Designing a minibinder against a Terrabacteria acetyltransferase

The target is an acetyltransferase from the Terrabacteria group, or possibly one domain of it.

Target sequence: MSPQIVTTLEGLTPAQLGGFFEGWPTPPSPETLHRMLCGSYRIALAMENEQVVGFAQAISDGVLTAFIPSLEVRPEWRGQGLGSRLMDTLLDQLAHLYAVDLCCDDNLIPFYERLGMQRGNAMVRRNYARQSGAR

Starting binder: SRDPRFAELIRRLNEARNLEEFVEALRQILQRYPFFGHPEVIDILGGFTEEELEELFQVFKRAGPRSVDEVERVLKEFIKEVRERR

Folding the sequences together gives this model.
Amino acid sequence: MSPQIVTTLEGLTPAQLGGFFEGWPTPPSPETLHRMLCGSYRIALAMENEQVVGFAQAISDGVLTAFIPSLEVRPEWRGQGLGSRLMDTLLDQLAHLYAVDLCCDDNLIPFYERLGMQRGNAMVRRNYARQSGAR
Amino acid sequence: SRDPRFAELIRRLNEARNLEEFVEALRQILQRYPFFGHPEVIDILGGFTEEELEELFQVFKRAGPRSVDEVERVLKEFIKEVRERR
Repeated sequence: MSPQIVTTLEGLTPAQLGGFFEGWPTPPSPETLHRMLCGSYRIALAMENEQVVGFAQAISDGVLTAFIPSLEVRPEWRGQGLGSRLMDTLLDQLAHLYAVDLCCDDNLIPFYERLGMQRGNAMVRRNYARQSGAR
Repeated sequence: SRDPRFAELIRRLNEARNLEEFVEALRQILQRYPFFGHPEVIDILGGFTEEELEELFQVFKRAGPRSVDEVERVLKEFIKEVRERR
């Protein structure tokens, strides 16, 4: 049975948010991820057995532009189309906006192009001391 | 299992003569093989200090991985160790 995708945070607790940011040396905690999701303009969450097994998040002014800082799928759910389903759900919620942007590495460009996005140029700045987002 | 497309990158990783060559080979593997799903390589490799990257280089020298799966295992164990001591 495939995970169900929801677009609300109601009833969601940090205990349901483990196992993300796997490659990050100093990742956000589940509590910090919960705060990130609460601060998001729109979300898509893949739910399995009351755990979040994938998520996508957008931040926005609600008027012109959204940015998608995160698309995450737990390792056991990768390669099964869940990332595409999360993105479809998220992008449907952003159809009223002029611009929806993100950054990705080269290997994901074909994935996002299949979703109707175009390559562009980005300027990125990382403060690695703040990678976890802890207060 | 081994993926022949990445044999050349793994060889370059194992034959790296210095940190710069090692990091570049690892970066190219990470950009092409999504061990961590969608996270960007800049958040993975940039999250290590230069001292930690040098340690990682030495760990890989000892491990001598021969497949993408072995690269993934070595890297994930190193990330766990870094997280535990921070």

All structures and binding effects described here are predicted by computation, and none has been measured in a laboratory.

The first step combines F35Y, V41Y and D43I. The binder's Phe35 and Val41 make backbone hydrogen bonds to target Arg78 and Asp105, respectively, and Val41 also rests against Asp105. Binder Asp43 lies against target Trp24, forms a salt bridge with Arg126 and has a backbone hydrogen bond to Gln131. Once these substitutions are made, the predicted interaction is severely undermined, and the starting design stays. No reliable complex emerges. Losing the charge at 43 or crowding position 41 could be responsible, but the effects cannot be separated.

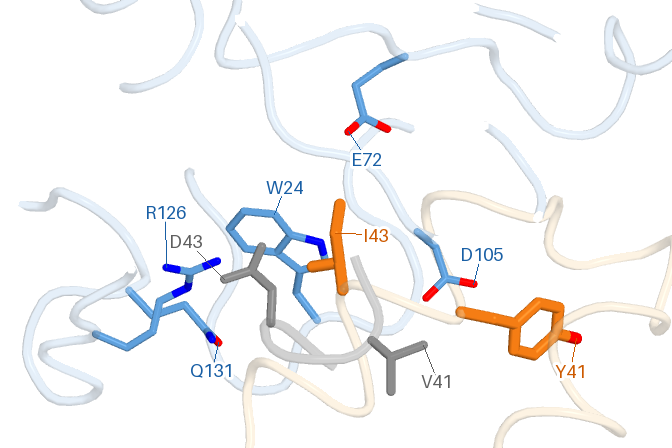
D43I and V41Y near target Trp24, Asp105 and Arg126, with old side chains in gray, new ones in orange and target residues in blue. These views use one predicted model apiece and draw its polar contacts as dashes; the description keeps to bonds found in a majority of the models.

Step 2 makes F36E, G46D and F48N. The binder's Phe36 lies over target Glu22 and Gly23, with a backbone hydrogen bond to Arg78. Its Gly46 grazes target Tyr128, and its Phe48 rests on target Pro25. The set seems to diminish predicted affinity sharply and is dropped. The binder cannot be placed with confidence, perhaps because two aromatic contacts give way to polar groups and a new acid would sit near target Glu22.

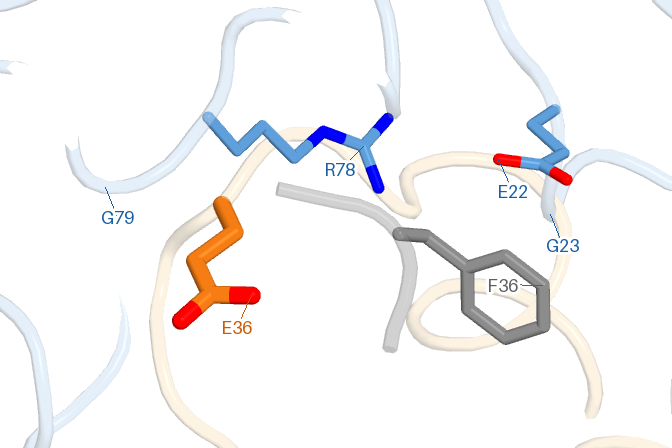
F36E, overlaid on the earlier pose, near target Glu22, Gly23 and Arg78.

Step 3 tries G47N, F48M and I79F. Binder Gly47 skims target Pro25, Tyr128 and Gln131, while binder Phe48 and Ile79 cover target Pro25 and Gly23, respectively. Taken together, these appear strongly to disfavor binding in the prediction and are discarded. Again there is no dependable placement. All three alter the surface facing the same target loop, which may leave little room for new shapes.

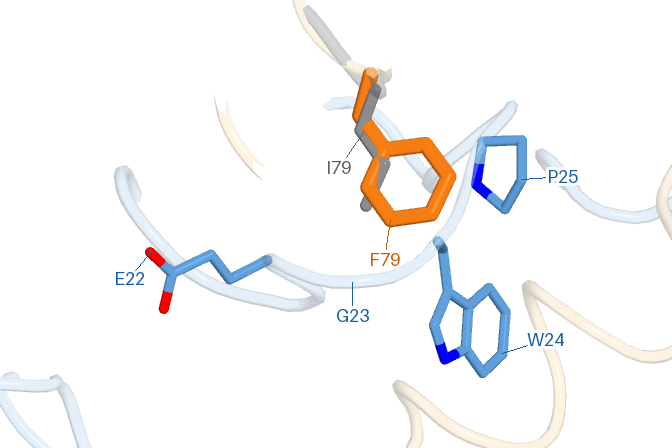
I79F, overlaid on the earlier pose, beside target Glu22 to Pro25.

Step 4 is H38F alone. The binder's His38 sits in a loop against target Leu71, Leu108 and Phe111. Carrying H38F, the binder is predicted to bind better than the starting design, and it becomes the best design so far. Phe38 keeps those partners and adds target Val73 and Gly83, while neighboring binder Pro39 now meets target Glu72. The pocket is largely nonpolar, so a phenyl ring probably fills it better and avoids burying histidine's polar nitrogens.

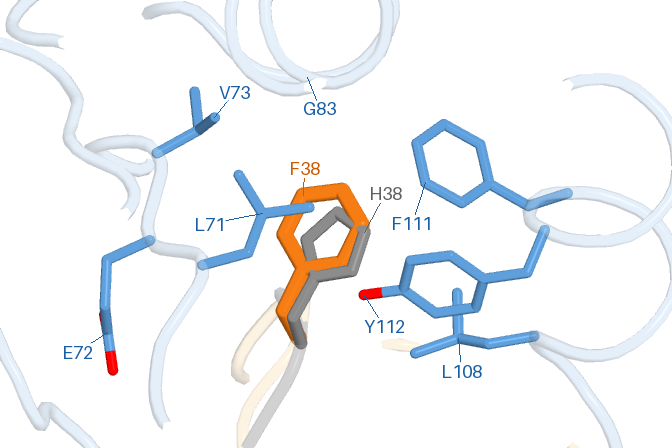
H38F among target Leu71, Val73, Gly83, Leu108 and Phe111.

Step 5 combines D3E, P34G and E40R. Binder Asp3 and Pro34 have no lasting contact with the target. Binder Glu40 lies along target Cys103, Cys104 and Asp105, close to the like charge of Asp105 but paired with Arg126. Once these substitutions are made, the modelled interaction is about the same as in the best design so far, and they are not kept. Glu3 stays clear of the target, and Gly34 brushes target Asn107. Arg40 now pairs with Asp105 and sits near the like charge of Arg126. With an acid and a base both close by, reversing the charge plausibly trades one attraction and repulsion for another.

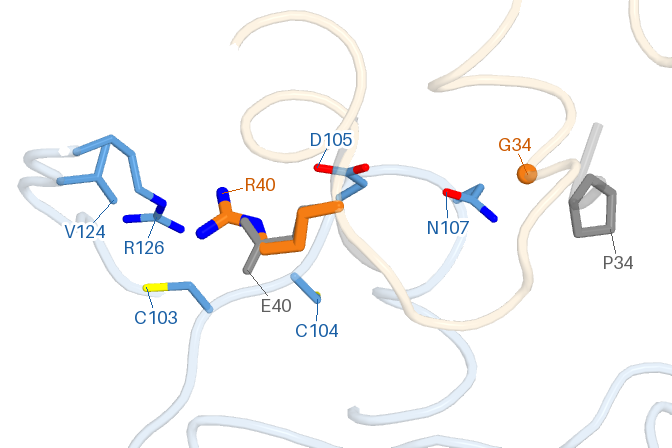
E40R and P34G near target Asp105, Asn107 and Arg126.

Step 6 is P39H, at the binder proline that touches target Glu72. P39H seems to leave predicted affinity intact and is set aside. His39 contacts target Phe21, Trp24 and Glu72 and hydrogen bonds to the latter two, while binder Phe36 loses its backbone bond to target Arg78. The gains may be offset by that loss or by giving up proline's rigidity.

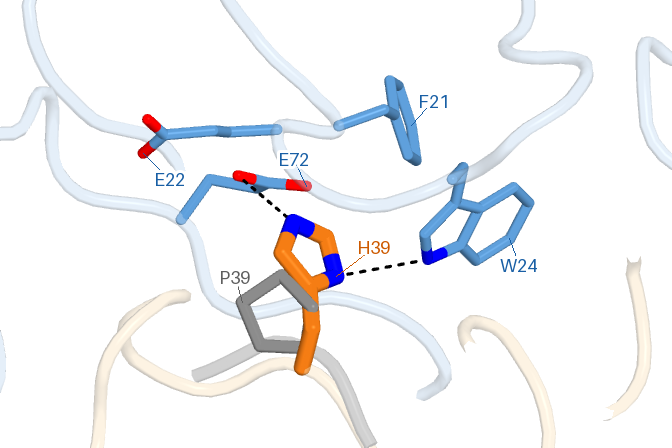
P39H beside target Phe21, Trp24 and Glu72.

Step 7 is I79Q. Ile79, in the binder's fifth helix, presses against target Gly23. Taken on its own, I79Q appears heavily to disfavor binding in the model and is rejected. No trustworthy complex is found. Glycine leaves the target backbone exposed, and a compact, branched hydrocarbon probably covers it better than a flexible amide. The isoleucine may also support the binder's own fold.

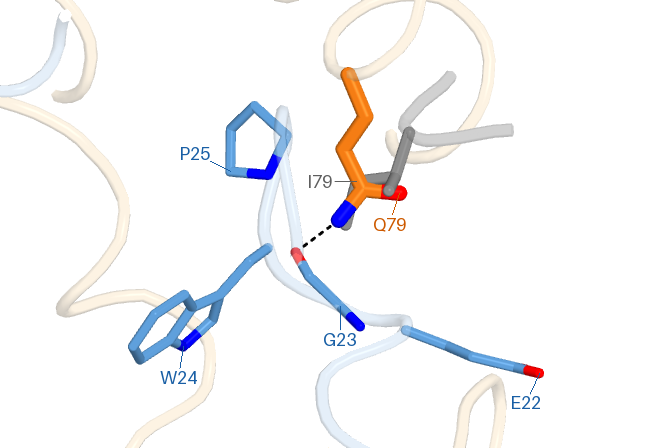
I79Q next to target Gly23 and Trp24.

Step 8 pairs P39H with V41A. Binder Pro39 touches target Glu72, and binder Val41 meets target Asp105 through both packing and a backbone hydrogen bond. Carrying the pair, the binder is expected to bind like the best design so far, which remains the H38F variant. His39 repeats its earlier contacts, and Ala41 keeps only the backbone bond. Binder Gln31 now reaches target Asp105 and Asn107, while binder Phe35 and Phe36 both lose their bonds to target Arg78. The valine side chain looks dispensable.

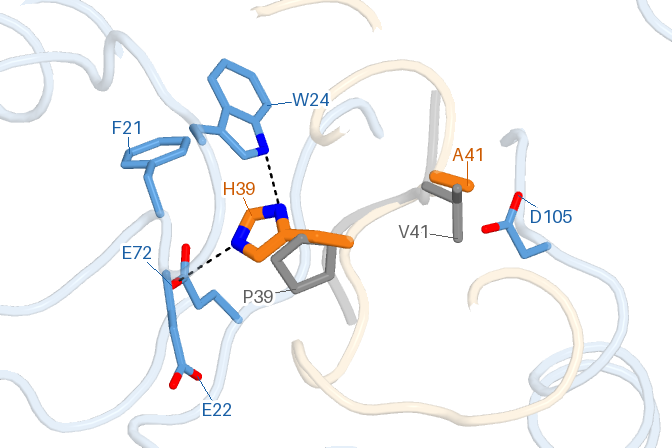
P39H and V41A with target Trp24, Glu72 and Asp105.

Step 9 tests P34G alone, at a binder loop position with no persistent target contact. Once P34G is made, the computed interaction is essentially preserved, and the best design so far is unchanged. Gly34 just reaches target Asn107, and binder Ile42 gains contact with target Val124. Binder Phe35 loses its bond to target Arg78, and binder Arg83 its bond to the backbone of target Glu22. These shifts seem to cancel.

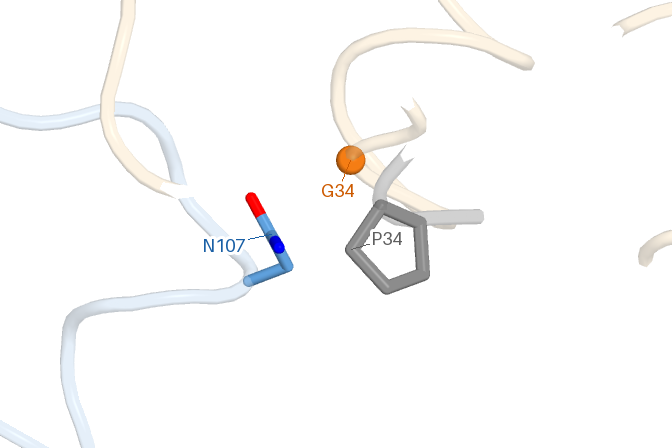
P34G near target Asn107.

Step 10 combines P34G and P39H with R83Q. Binder Pro34 has no regular partner, and binder Pro39 touches target Glu72. Arg83, in the binder's fifth helix, hydrogen bonds to the backbone of target Phe21, Glu22 and Trp24 and lies against Pro27. The combination seems to enhance predicted affinity, and all three substitutions are carried forward. Gln83 keeps the bonds to Glu22 and Trp24 and rests on both Pro25 and Pro27. His39 contacts target Phe21 and Trp24 and bonds to Glu72, and Gly34 brushes target Asn107. The gain comes despite losing the backbone bonds to target Arg78 and the salt bridge from binder Lys76 to target Glu22. The shorter glutamine may fit this loop more closely. P34G and P39H were each neutral alone, but R83Q is never tested without them, so the benefit may need the combination.

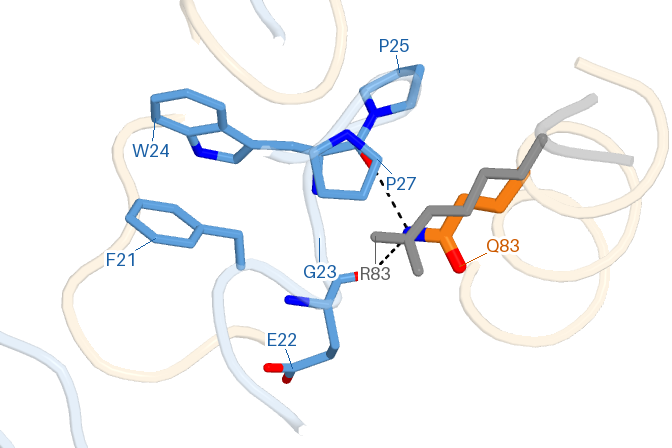
R83Q along the target loop from Phe21 to Pro27.

Step 11 is Q31M. Gln31, in the binder's second helix, makes only glancing contact with target Asp105 and Asn107. Taken on its own, Q31M is predicted to disfavor binding strongly and is not adopted. The model gives no credible placement, and such light contacts do not explain so large an effect.

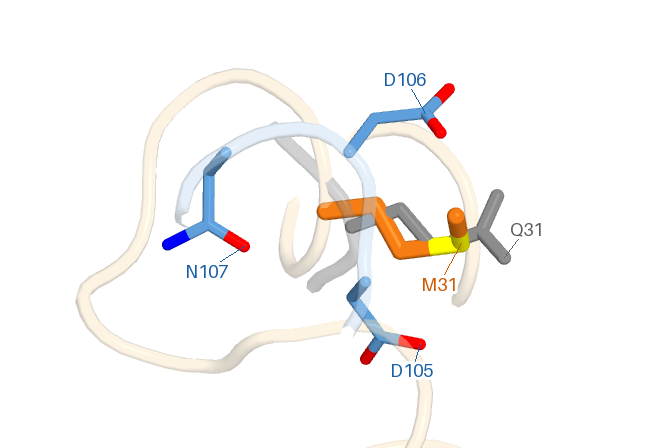
Q31M, overlaid on the earlier pose, near target Asp105, Asp106 and Asn107.

Step 12 makes F35M and V41A. Binder Phe35 by now only grazes target Arg78, while binder Val41 still leans on target Asp105 and makes a backbone bond to it. Carrying both, the binder is predicted to bind better than the best design so far and takes its place. Met35 has no stable target contact, and Ala41 retains the backbone bond. Binder Gln31 settles against target Asp105 and makes backbone hydrogen bonds with Asn107, and binder His39 gains a bond to the backbone of target Gly23. Gln31 made a similar approach in step 8, so the smaller residue at 41 may make room for it. That step brought no predicted gain, however, and neither substitution can claim this one alone.

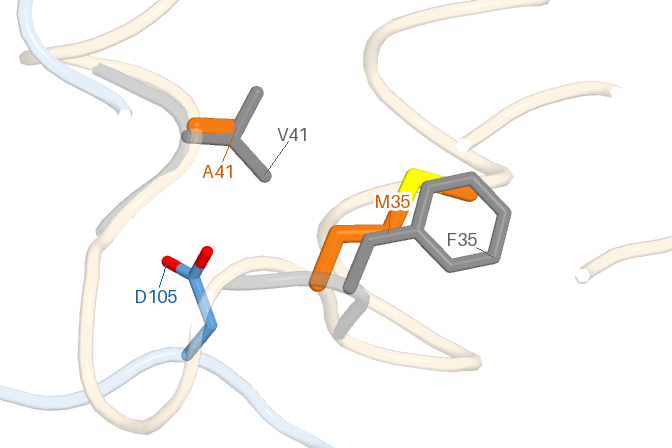
V41A and F35M, with target Asp105.

Step 13 tries Y33F, I44L and R86E. Binder Tyr33 skims target Asn107, binder Ile44 rests on target Gly23, and the binder's terminal Arg86 hydrogen bonds to target Thr26. Once these substitutions are made, the predicted interaction is undermined, so they are dropped. Phe33 still skims Asn107, but Leu44 makes only faint contact with Gly23 and Pro25, and Glu86 has no consistent partner. Looser coverage of the target loop, the missing hydrogen bond, or both could account for the decline.

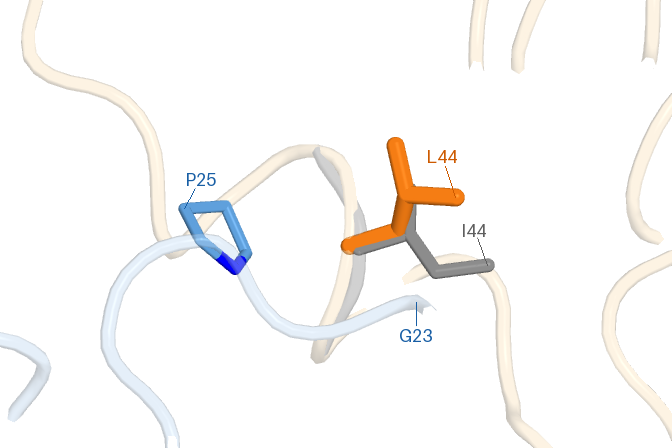
I44L beside target Gly23 and Pro25.

Step 14 combines Q31K, D43W and G47S. Binder Gln31 engages target Asp105 and Asn107, and binder Asp43 engages target Trp24, Arg126 and Gln131. Binder Gly47 lightly touches target Pro25, Tyr128 and Gln131. The set seems to diminish predicted affinity greatly and is discarded. No convincing complex forms. Replacing a small, salt-bridged acid with tryptophan is one plausible cause, though the other two may contribute.

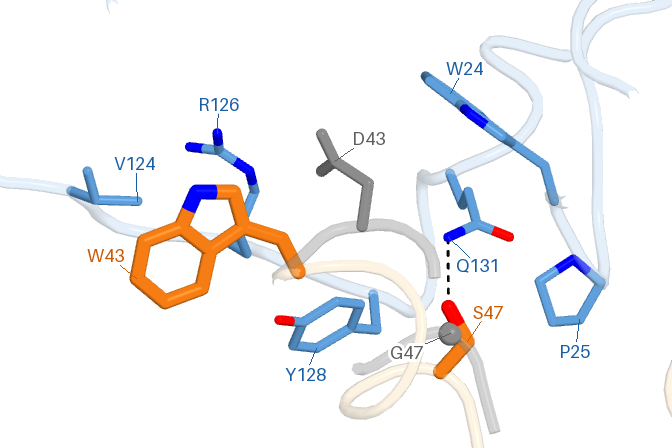
D43W and G47S near target Trp24, Pro25, Arg126 and Gln131.

Step 15 is D43Y alone, replacing the binder aspartate that lies on target Trp24 and pairs with Arg126. Taken on its own, D43Y appears to disfavor binding by a wide margin in the prediction and is not kept. Tyr43 contacts both residues, hydrogen bonds to Arg126 and keeps the backbone bond to target Gln131, but the salt bridge is gone. Binder Phe38 also slips from target Gly83, and binder His39 from target Glu22 and Gly23. This site probably needs a small, negatively charged side chain, which would fit the isoleucine and tryptophan results too.

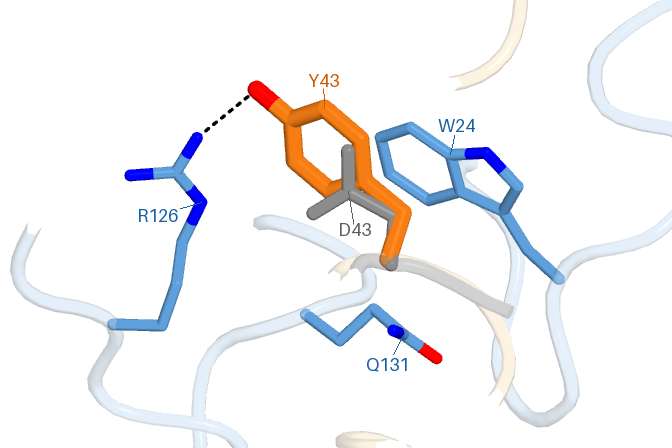
D43Y with target Trp24, Arg126 and Gln131.

Step 16 is G46I. Gly46, in the binder's third helix, just reaches target Tyr128. Carrying G46I, the binder is expected to bind far worse than the best design so far, which stands. Ile46 presses on target Arg126, but binder Ile42 loses its backbone bond to Tyr128 and binder His39 loses its hold on target Glu22 and Gly23. Glycine probably allows a close approach that a larger residue obstructs, consistent with the result for the set containing G46D.

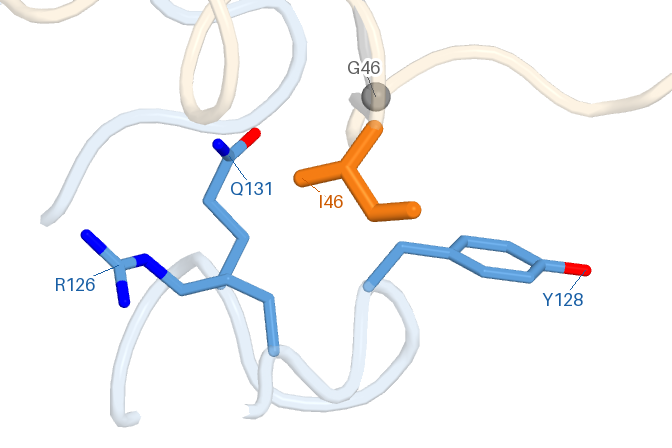
G46I near target Arg126, Tyr128 and Gln131.

Step 17 is Q83V. Binder Gln83 hydrogen bonds to the backbone of target Glu22 and Trp24 and rests on Pro25 and Pro27. Once Q83V is made, the modelled interaction is weakened, and glutamine stays. Val83 touches only Pro25. New polar contacts elsewhere, including a restored salt bridge from binder Lys76 to target Glu22, do not compensate. The target loop seems to want a side chain that can hydrogen bond to its backbone, as both arginine and glutamine do.

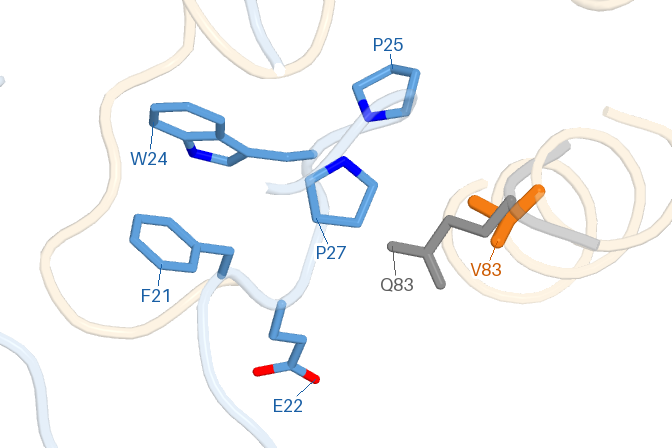
Q83V beside target Glu22, Trp24, Pro25 and Pro27.

Step 18 pairs L30A with R86E. Binder Leu30 is only marginally in contact with target Asp105 and Asn107, and binder Arg86 bonds to target Thr26. The pair seems to diminish predicted affinity severely and is rejected. The binder has no reliable placement. R86E was also part of the milder decline in step 13, so losing Leu30 may add damage, perhaps within the binder's fold, but neither substitution is isolated.

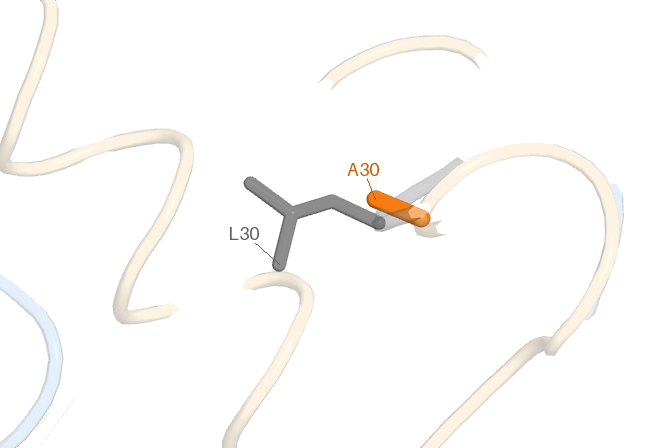
L30A, overlaid on the earlier pose, with no target residue close enough to be drawn.

Step 19 is Q31F. Binder Gln31 lies against target Asp105 and makes backbone hydrogen bonds with Asn107. Taken on its own, Q31F appears to be binding-neutral in the prediction and is not carried forward. Phe31 keeps those interactions and adds packing and a backbone bond with target Asp106. Bonds made through the main chain can survive a change of side chain, which may explain the tolerance, though not why methionine fared so poorly in an earlier design.

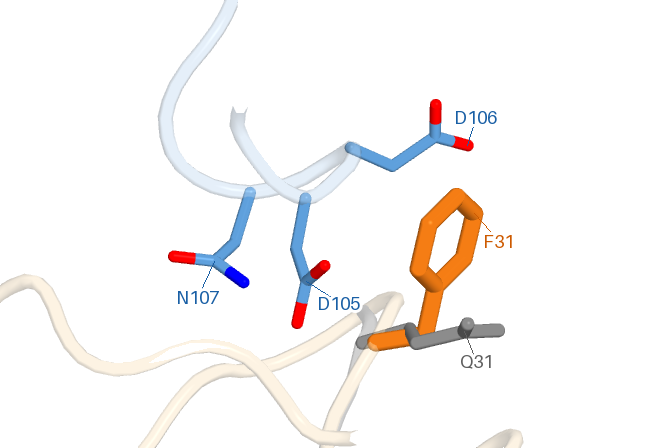
Q31F against target Asp105, Asp106 and Asn107.

The best design overall comes from step 12 and carries P34G, F35M, H38F, P39H, V41A and R83Q. It is predicted to bind far better than the starting design, with a confidently modelled interface.

Final binder: SRDPRFAELIRRLNEARNLEEFVEALRQILQRYGMFGFHEAIDILGGFTEEELEELFQVFKRAGPRSVDEVERVLKEFIKEVQERR

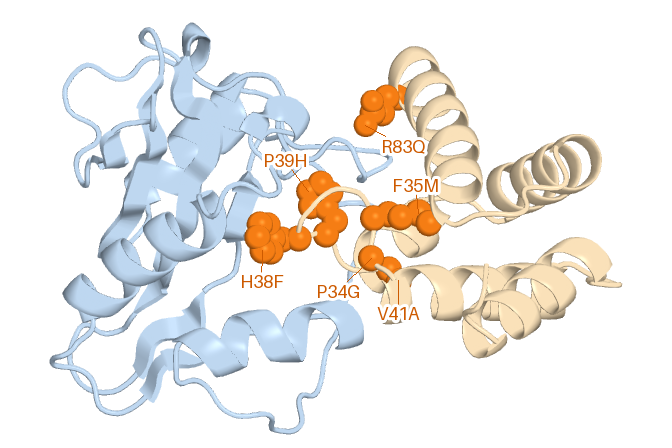
The final complex, with the target in pale blue, the binder in pale orange and the side chains that differ from the start as orange spheres.

For this target, the predictions favor a nonpolar aromatic ring at binder position 38, filling the pocket formed by target Leu71, Val73, Leu108 and Phe111. They favor aspartate at 43 to pair with target Arg126, and glycine at 46, where the two proteins come close. The target loop from Phe21 to Pro27 appears to want nonpolar cover from binder Ile79, together with Phe36, Ile44 and Phe48, although those three were changed only in combinations. It also favors a hydrogen-bonding side chain at binder position 83, with glutamine doing well alongside Gly34 and His39.

Binder positions 31, 41 and 42 hold target Asn107, Asp105 and Tyr128, respectively, through backbone bonds. Glutamine or phenylalanine serves at 31, alanine suffices at 41, and position 40 seems to accept either charge. The predictions argue against bulky or nonpolar replacements at 43, a large side chain at 46, glutamine at 79, valine at 83 and methionine at 31, and they suggest caution in changing Leu30 or Arg86. They give no reason to chase added contacts that come at the cost of the Arg126 salt bridge from Asp43 or the backbone bonds around it.